The target is the PUA domain of a probable tRNA pseudouridine synthase B from Pyrococcus horikoshii; PUA domains are best known for binding RNA. The binder is a nanobody of 113 residues, numbered sequentially along the chain shown. Everything here, structures and outcomes alike, is a computed prediction, and nothing has been measured.

Target sequence: LPKIWIKDSAVAAVAHGANLTVPGIVKLNVGIKRGDLVAIMTLKDELVALGKAMMTSQEMMQRSKGIAVDVEKVFM

Starting nanobody: QVQLQESGGGLVQAGGSLRLSCAASGNTFRKYAMGWYRQAPGKEREFVAAISKHHMTQYADSVKGRFTISRDNAKNTVYLQMNSLKPEDTAVYYCASGFESYWGQGTQVTVSS

Computed backbone of the complex, before any changes:
Amino acid sequence: LPKIWIKDSAVAAVAHGANLTVPGIVKLNVGIKRGDLVAIMTLKDELVALGKAMMTSQEMMQRSKGIAVDVEKVFM
Amino acid sequence: QVQLQESGGGLVQAGGSLRLSCAASGNTFRKYAMGWYRQAPGKEREFVAAISKHHMTQYADSVKGRFTISRDNAKNTVYLQMNSLKPEDTAVYYCASGFESYWGQGTQVTVSS
């Protein structure tokens, strides 16, 4: 799956089911399209959640805010 | 309007390291995502790495773990730290901004065995 790595400060919120917003992202794979299933990861490469991308990779890189991933299933 | 100038290329032995720099000029540099692309002779230009204005990063699979992109917004400069270089990294490296809206002239990187 395409991966999005998030800040330590965002992990708890996502683990409790909050959607991932752009400011929480540290790095991401290229080629994510809207609607893709993506894996949200800690910086230690631990799976936090799966969700539906609400932005492309380019949009996530360009925007300062907004929902990047609609979180669907939490693993933490 | 953004003008981009790459530097830091050269000849290096396999396993070695280089640090590329890209100096940008222009009023709105800090508003752009910045990226590195490369083109080997006879091949299409390929994506290497990108960094957003908020320091979010992306890497091509072929360089993941070996290359690190960074930016210094006070100096209007983006960097590519290239470690564990391989002969297949030989290419002209281009700095780009605005997702390919502006390009530099390129700097040659040659990795020998």

How does the starting design sit? In the model, CDR2 does most of the work, lying against a target strand (V26 to N29) and a nearby helix that carries M60 and M61. The binder's M56 packs against I25, L28, M60 and M61. Its T57 pairs backbone to backbone with V26 and L28, while its Q58 packs on L28, V30 and M61 and hydrogen-bonds through its side chain to the backbone of N29. S52 rests on M61, and H54 reaches S64. Outside CDR2, F99 in CDR3 packs on the target's Q58, M61 and Q62, and the framework residue F47 covers V30. This is largely a greasy surface, edged with polar groups and one lysine, K27.

## Trial 1: position 50

A50 sits in CDR2 and is small. What happens with a mutation from A to I at position 50, which adds a bulkier greasy side chain? The variant ranks lower than the starting design, which stays the reference. A50 makes only slight contact with the target's M61, and with I50 the model no longer settles on a placement it trusts. Perhaps the added bulk is poorly tolerated here, though without a reliable pose that is only an inference.

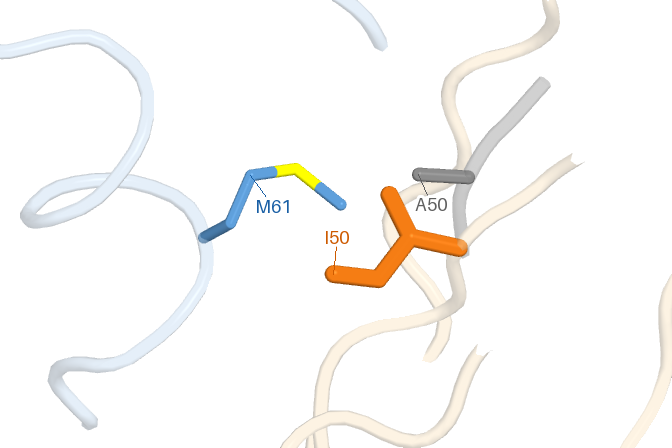
A50I in close-up, with the old side chain in gray, the new one in orange and the target's M61 in blue. Here and below, any dashes link polar atoms that lie close in one sampled model; the text goes by what most predictions agree on, which may be fewer bonds.

## Trial 2: positions 58 and 101

Now take two mutations together: Q to M at position 58 in CDR2, and S to D at position 101 in CDR3. Is a polar side chain worth trading for a greasy one at 58? The pair ranks better, and the reference now carries M58 and D101. Q58 gives up its hydrogen bond to the backbone of N29, but M58 still packs on L28, V30 and M61 and adds N29. A greasy side chain probably suits these greasy neighbors. Position 101 has no steady target contact before or after, and the backbone of A33 gains a hydrogen bond to Q62. Since the mutations came together, neither can claim the credit.

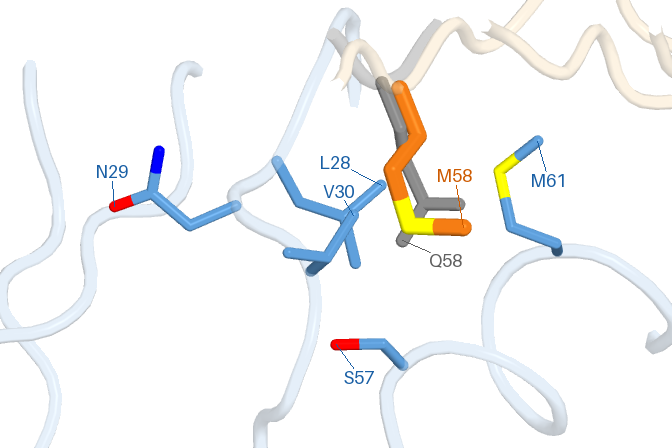
Q58M in close-up, with the target's L28, N29, V30, S57 and M61.

## Trial 3: positions 52 and 56

Both of these CDR2 residues touch the target's M61. What if S becomes N at position 52 while M becomes I at position 56? The modelled interface deteriorates badly, and the reference stands. Before the change, S52 packs on M61, and M56 packs on I25, L28, M60 and M61. Afterwards the prediction offers no dependable placement, so the new contacts can't be read. The pair doesn't tell us which mutation does the harm.

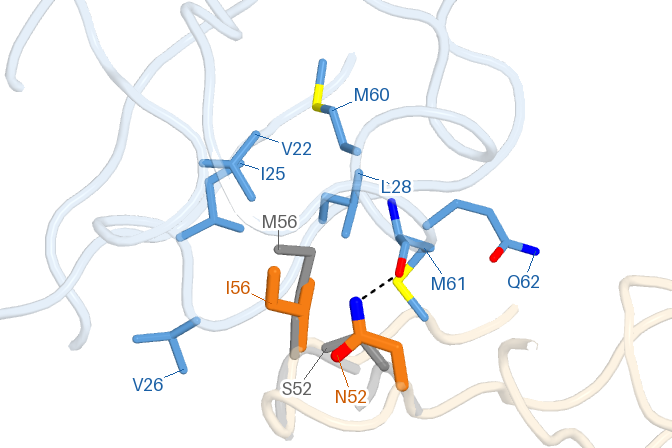
M56I and S52N in close-up, with the target's V22, I25, V26, L28, M60, M61 and Q62.

## Trial 4: position 56

M56 lies among four greasy target residues. Would an aromatic ring do as well, with M to Y at position 56? It is computed to be strongly unfavorable, so M56 remains in the reference. Methionine packs on I25, L28, M60 and M61; with tyrosine, the model can't place the binder with confidence. A likely reason is that a rigid ring adapts less easily to this spot than a flexible chain.

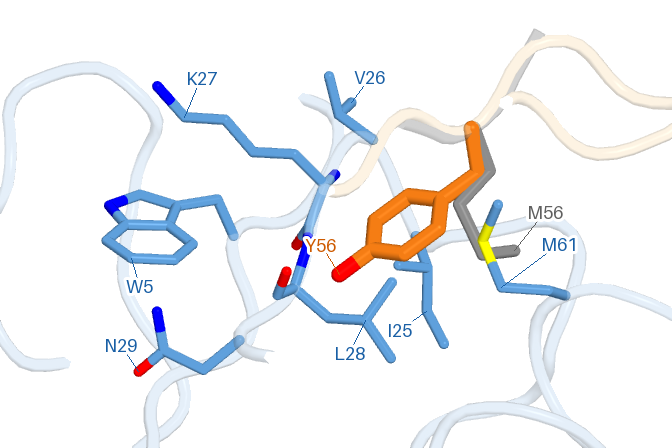
M56Y laid onto the earlier design's pose, with the target's W5, I25, V26, K27, L28, N29 and M61.

## Trial 5: position 57

Residue 57 holds the target strand through its backbone. Can its side chain still matter if T becomes E at position 57? The variant ranks higher, and E57 joins the reference. The backbone pairing with V26 and L28 is intact. Nearby, Y59 now packs on the target's K27, while the hydrogen bond from the backbone of A33 to Q62 disappears. A negative charge near K27 may help, but no salt bridge is modelled, so that remains an inference.

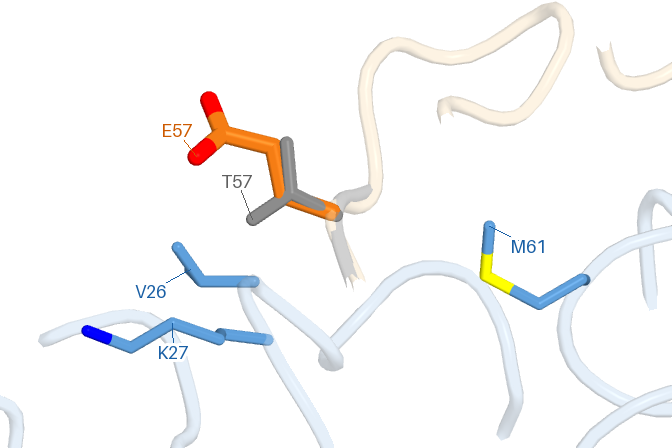
T57E in close-up, with the target's V26, K27 and M61.

## Trial 6: position 56

What does M to I at position 56 do alone, without a change at 52? It ranks worse, and the reference keeps M56. This time there is a pose to inspect: I56 still packs on I25 and M61, but the contacts with L28 and M60 are gone. Isoleucine is shorter than methionine, which plausibly explains the lost reach. So this mutation is predicted to be unfavorable by itself, although the earlier pair's larger drop still can't be divided between its two members.

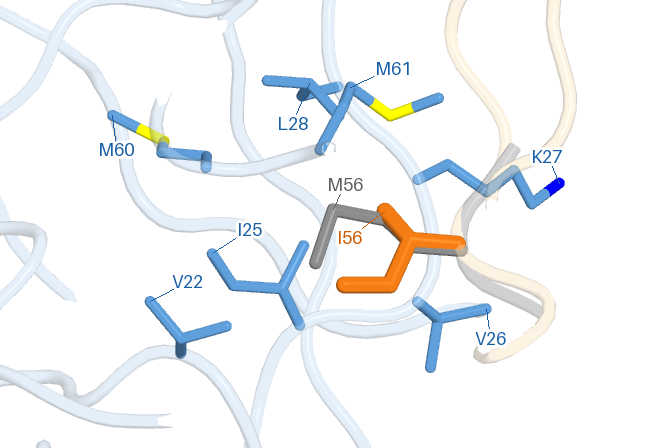
M56I in close-up, with the target's V22, I25, V26, K27, L28, M60 and M61.

## Trial 7: positions 33 and 52

Here A becomes I at position 33 in CDR1, and S becomes N at position 52 in CDR2. Can these two neighbors of M61 do more than they do now? The modelled interface improves greatly, and both mutations enter the reference. A33 has only a faint contact with M61; I33 packs on M61 and Q62. S52 packs on M61, whereas the side chain of N52 hydrogen-bonds to that residue's backbone. M58 also gains S57, and Y59 pairs backbone to backbone with L28 and V30.

There is a price: K53 and H54 lose their hydrogen bonds to S64, and H54 its packing there. The likeliest reading is that more greasy contact and a new polar anchor outweigh that loss, but the shares of I33 and N52 can't be separated.

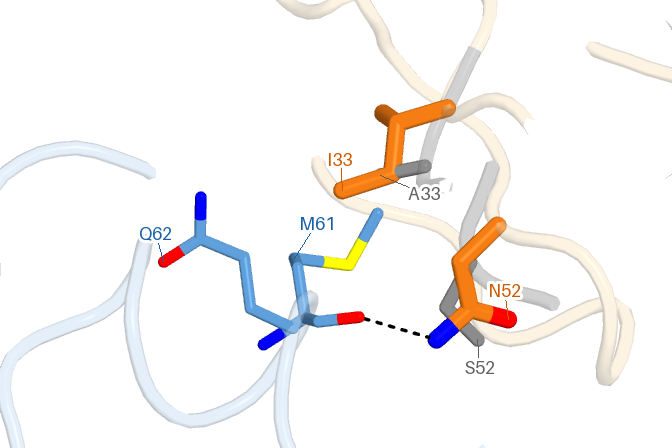
A33I and S52N in close-up, with the target's M61 and Q62.

## Trial 8: positions 59 and 99

The target's K27 is positively charged. Does an acid facing it help, if Y becomes D at position 59 while F becomes M at position 99 in CDR3? The pair ranks lower, and the reference is unchanged. D59 does form a salt bridge with K27 and keeps the backbone pairing with L28 and V30, but the packing of Y59 on K27 is gone. Meanwhile F99, which packs on the target's Q58 and Q62, gives way to M99, which only grazes Q58. The weakened contact at 99 may cost more than the new charge pair returns, but the trial doesn't isolate it.

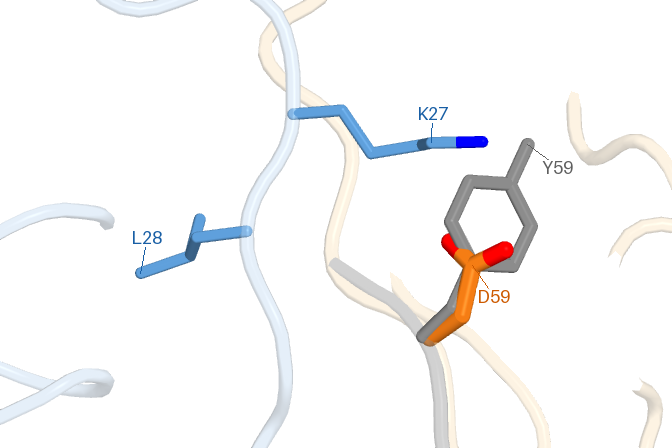
Y59D in close-up, with the target's K27 and L28.

## Trial 9: positions 52 and 58

Could larger aromatic side chains fill this part of CDR2 better, with N to Y at position 52 and M to F at position 58? The variant ranks far worse, so N52 and M58 stay. N52 holds the backbone of M61 by its side chain, and M58 packs on L28, V30, S57 and M61. With both rings in place, no trustworthy arrangement emerges. Too much rigid bulk is a reasonable suspicion, but the two mutations can't be told apart.

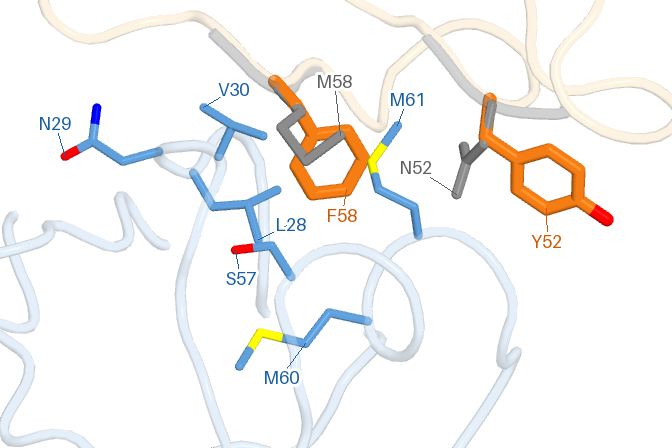
M58F and N52Y laid onto the earlier design's pose, with the target's L28, N29, V30, S57, M60 and M61.

## Trial 10: position 56

Tyrosine carries a hydroxyl group. Does a purely greasy ring fare differently, with M to F at position 56? It is computed to be highly unfavorable, and the reference holds. M56 has its usual four partners, I25, L28, M60 and M61, while F56 leaves the model without a pose it can stand behind. Since the ring without the hydroxyl also fails in the prediction, shape and stiffness look like a better explanation than polarity.

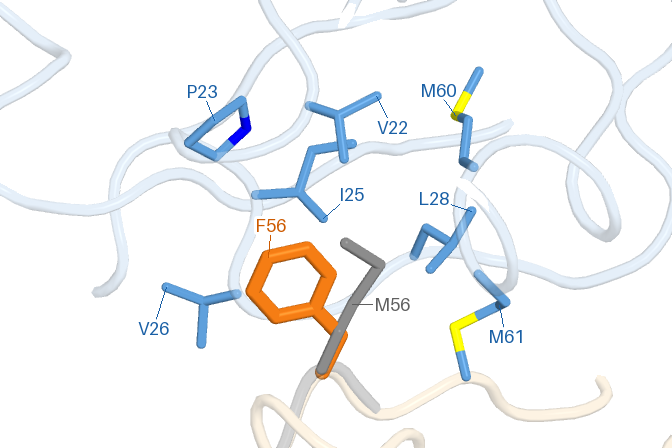
M56F in close-up, with the target's V22, P23, I25, V26, L28, M60 and M61.

## Trial 11: position 59

Y59 uses both its side chain and its backbone. What follows if Y becomes P at position 59? The modelled interface deteriorates sharply, and Y59 is kept. P59 still packs on K27, but the backbone pairing with L28 and V30 is lost, as is the packing of the binder's K64 on W5. Proline has no backbone N-H to offer, which probably accounts for the lost pairing and much of the fall.

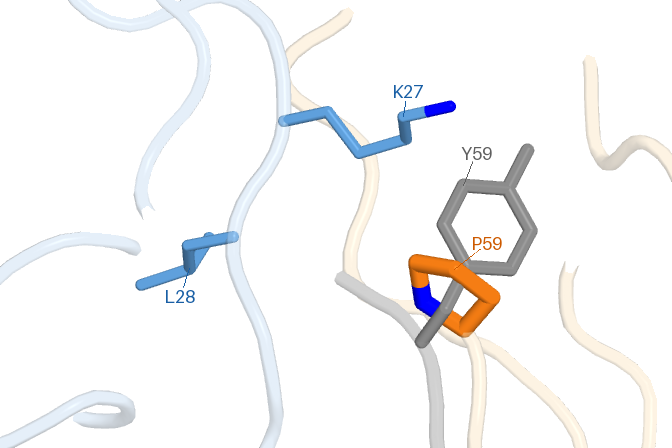
Y59P in close-up, with the target's K27 and L28.

## Trial 12: positions 59 and 99

Are the aromatic rings at these two positions needed? Let Y become L at position 59 and F become A at position 99. This version ranks worse, leaving the reference as it was. L59 keeps the backbone pairing with L28 and V30 but no longer packs on K27. A99 has no steady contact, where F99 packs on the target's Q58 and Q62. Both side chains lose contact, probably through smaller size, and the drop belongs to the pair.

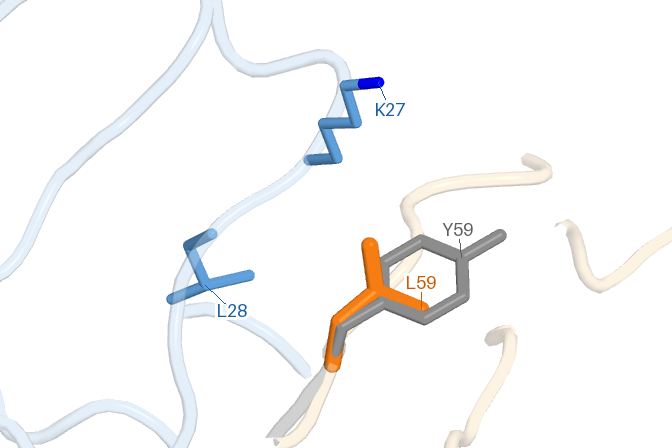
Y59L in close-up, with the target's K27 and L28.

## Trial 13: positions 33 and 57

Suppose I becomes Y at position 33 and E becomes S at position 57. Does a larger CDR1 side chain make up for a missing charge? The combination ranks far lower, and I33 and E57 remain. Y33 packs on M61 and Q62 as I33 does, and adds the target's Q58. S57 preserves the backbone pairing with V26 and L28 but loses the packing of E57 on K27. Losing the negative charge beside a lysine may contribute, yet these contacts hardly explain so large a fall.

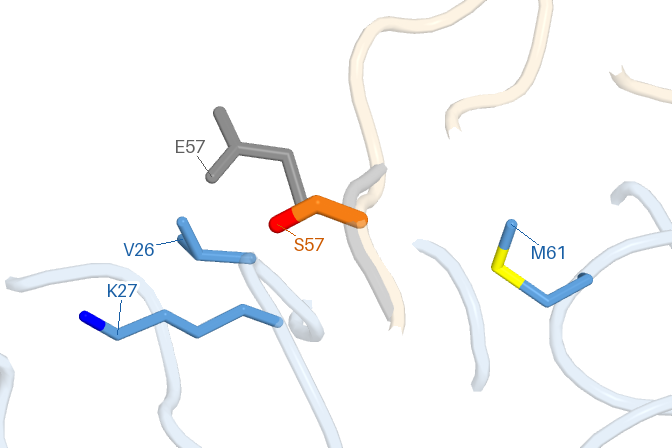
E57S in close-up, with the target's V26, K27 and M61.

## Trial 14: positions 33 and 59

What if the acid at 59 comes with a smaller, more polar residue in CDR1: I to T at position 33 and Y to D at position 59? The pair is computed to be unfavorable, and the reference stays put. D59 again makes a salt bridge with K27 and keeps its backbone pairing, at the cost of the tyrosine's packing. T33 has only a light touch on M61, where I33 packs on M61 and Q62. The loss of greasy surface at 33 is a plausible cause, though not an isolated one.

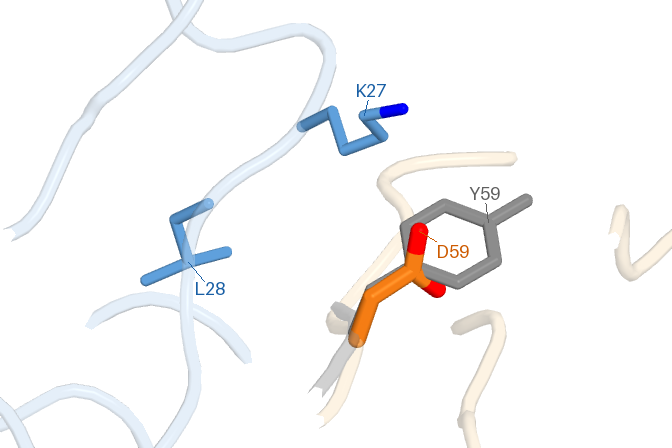
Y59D in close-up, with the target's K27 and L28.

## Trial 15: positions 52 and 56

How much of CDR2 depends on these two side chains? Here N becomes G at position 52 and M becomes P at position 56. The result ranks much worse, and both original residues stay. Glycine has no side chain with which to replace N52's hydrogen bond to the backbone of M61, and proline is shorter and stiffer than M56. The prediction gives no reliable pose, so the damage can't be apportioned.

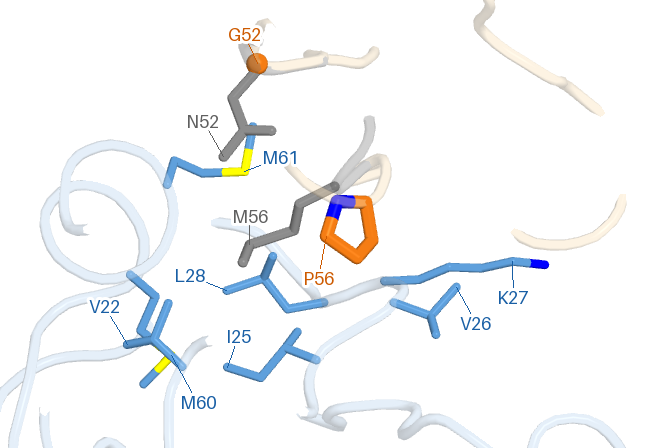
M56P and N52G laid onto the earlier design's pose, with the target's V22, I25, V26, K27, L28, M60 and M61.

## Trial 16: positions 56 and 58

Can two greasy residues be exchanged for two others, with M to W at position 56 and M to L at position 58? The modelled interface deteriorates heavily, and the reference keeps both methionines. M56 packs on I25, L28, M60 and M61, and M58 on L28, V30, S57 and M61; neither replacement gets a believable placement. Greasiness alone seems not to be enough. Tryptophan's bulk is an obvious suspect, but leucine changes at the same time.

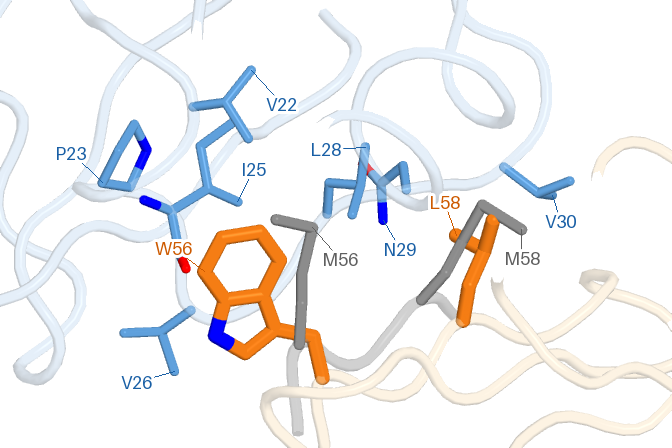
M56W and M58L in close-up, with the target's V22, P23, I25, V26, L28, N29 and V30.

## Trial 17: position 32

Y32 lies in CDR1 and has no steady contact with the target. Does it matter, then, if Y becomes R at position 32? The variant ranks better, and R32 enters the reference. Yet R32 has no steady target contact either, so the contacts don't explain the gain.

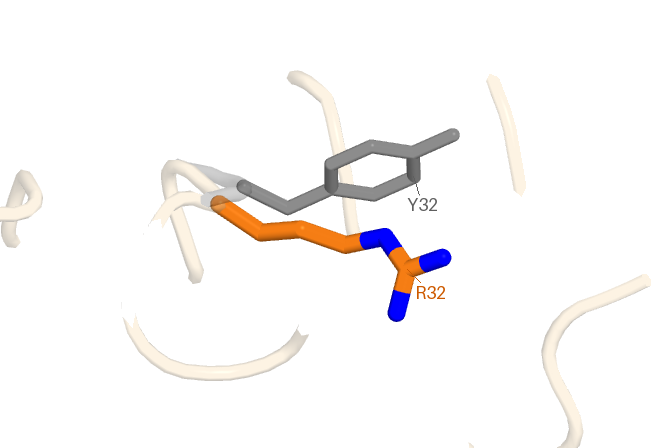
Y32R in close-up, with no target residue near enough to be drawn.

## The final design and what this target wants

The best design overall is the last reference, with R32, I33, N52, E57, M58 and D101. It is predicted to rank far above the start, with a confidently modelled interface.

Final nanobody: QVQLQESGGGLVQAGGSLRLSCAASGNTFRKRIMGWYRQAPGKEREFVAAINKHHMEMYADSVKGRFTISRDNAKNTVYLQMNSLKPEDTAVYYCASGFEDYWGQGTQVTVSS

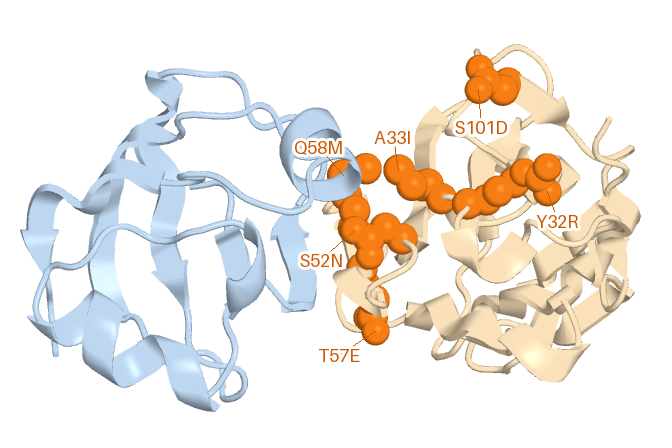
The whole final complex, with the target in pale blue, the binder in pale orange and the side chains that differ from the start as orange spheres.

What do the predictions favor? At position 56, a long, flexible, greasy side chain: methionine reaches I25, L28, M60 and M61. Isoleucine alone ranks worse, and tyrosine or phenylalanine alone far worse; tryptophan and proline also fail, in pairs. Position 58 appears to favor methionine as well, though every mutation there had a partner.

Around M61, the favored pair is a greasy I33 and an N52 whose side chain holds the target's backbone. Their gain is shared, and the alternatives were also tested in pairs. At position 50, keep the residue small: isoleucine alone ranks lower.

Along the strand, positions 57 and 59 should keep their backbone pairing. Avoid proline at 59. Glutamate at 57 is favored near K27, but a salt bridge from D59 didn't rescue either pair that contained it. An aromatic residue at 99 seems worth keeping, with the same caution about paired mutations. Finally, R32 is a reminder that a predicted gain can come without a contact to explain it.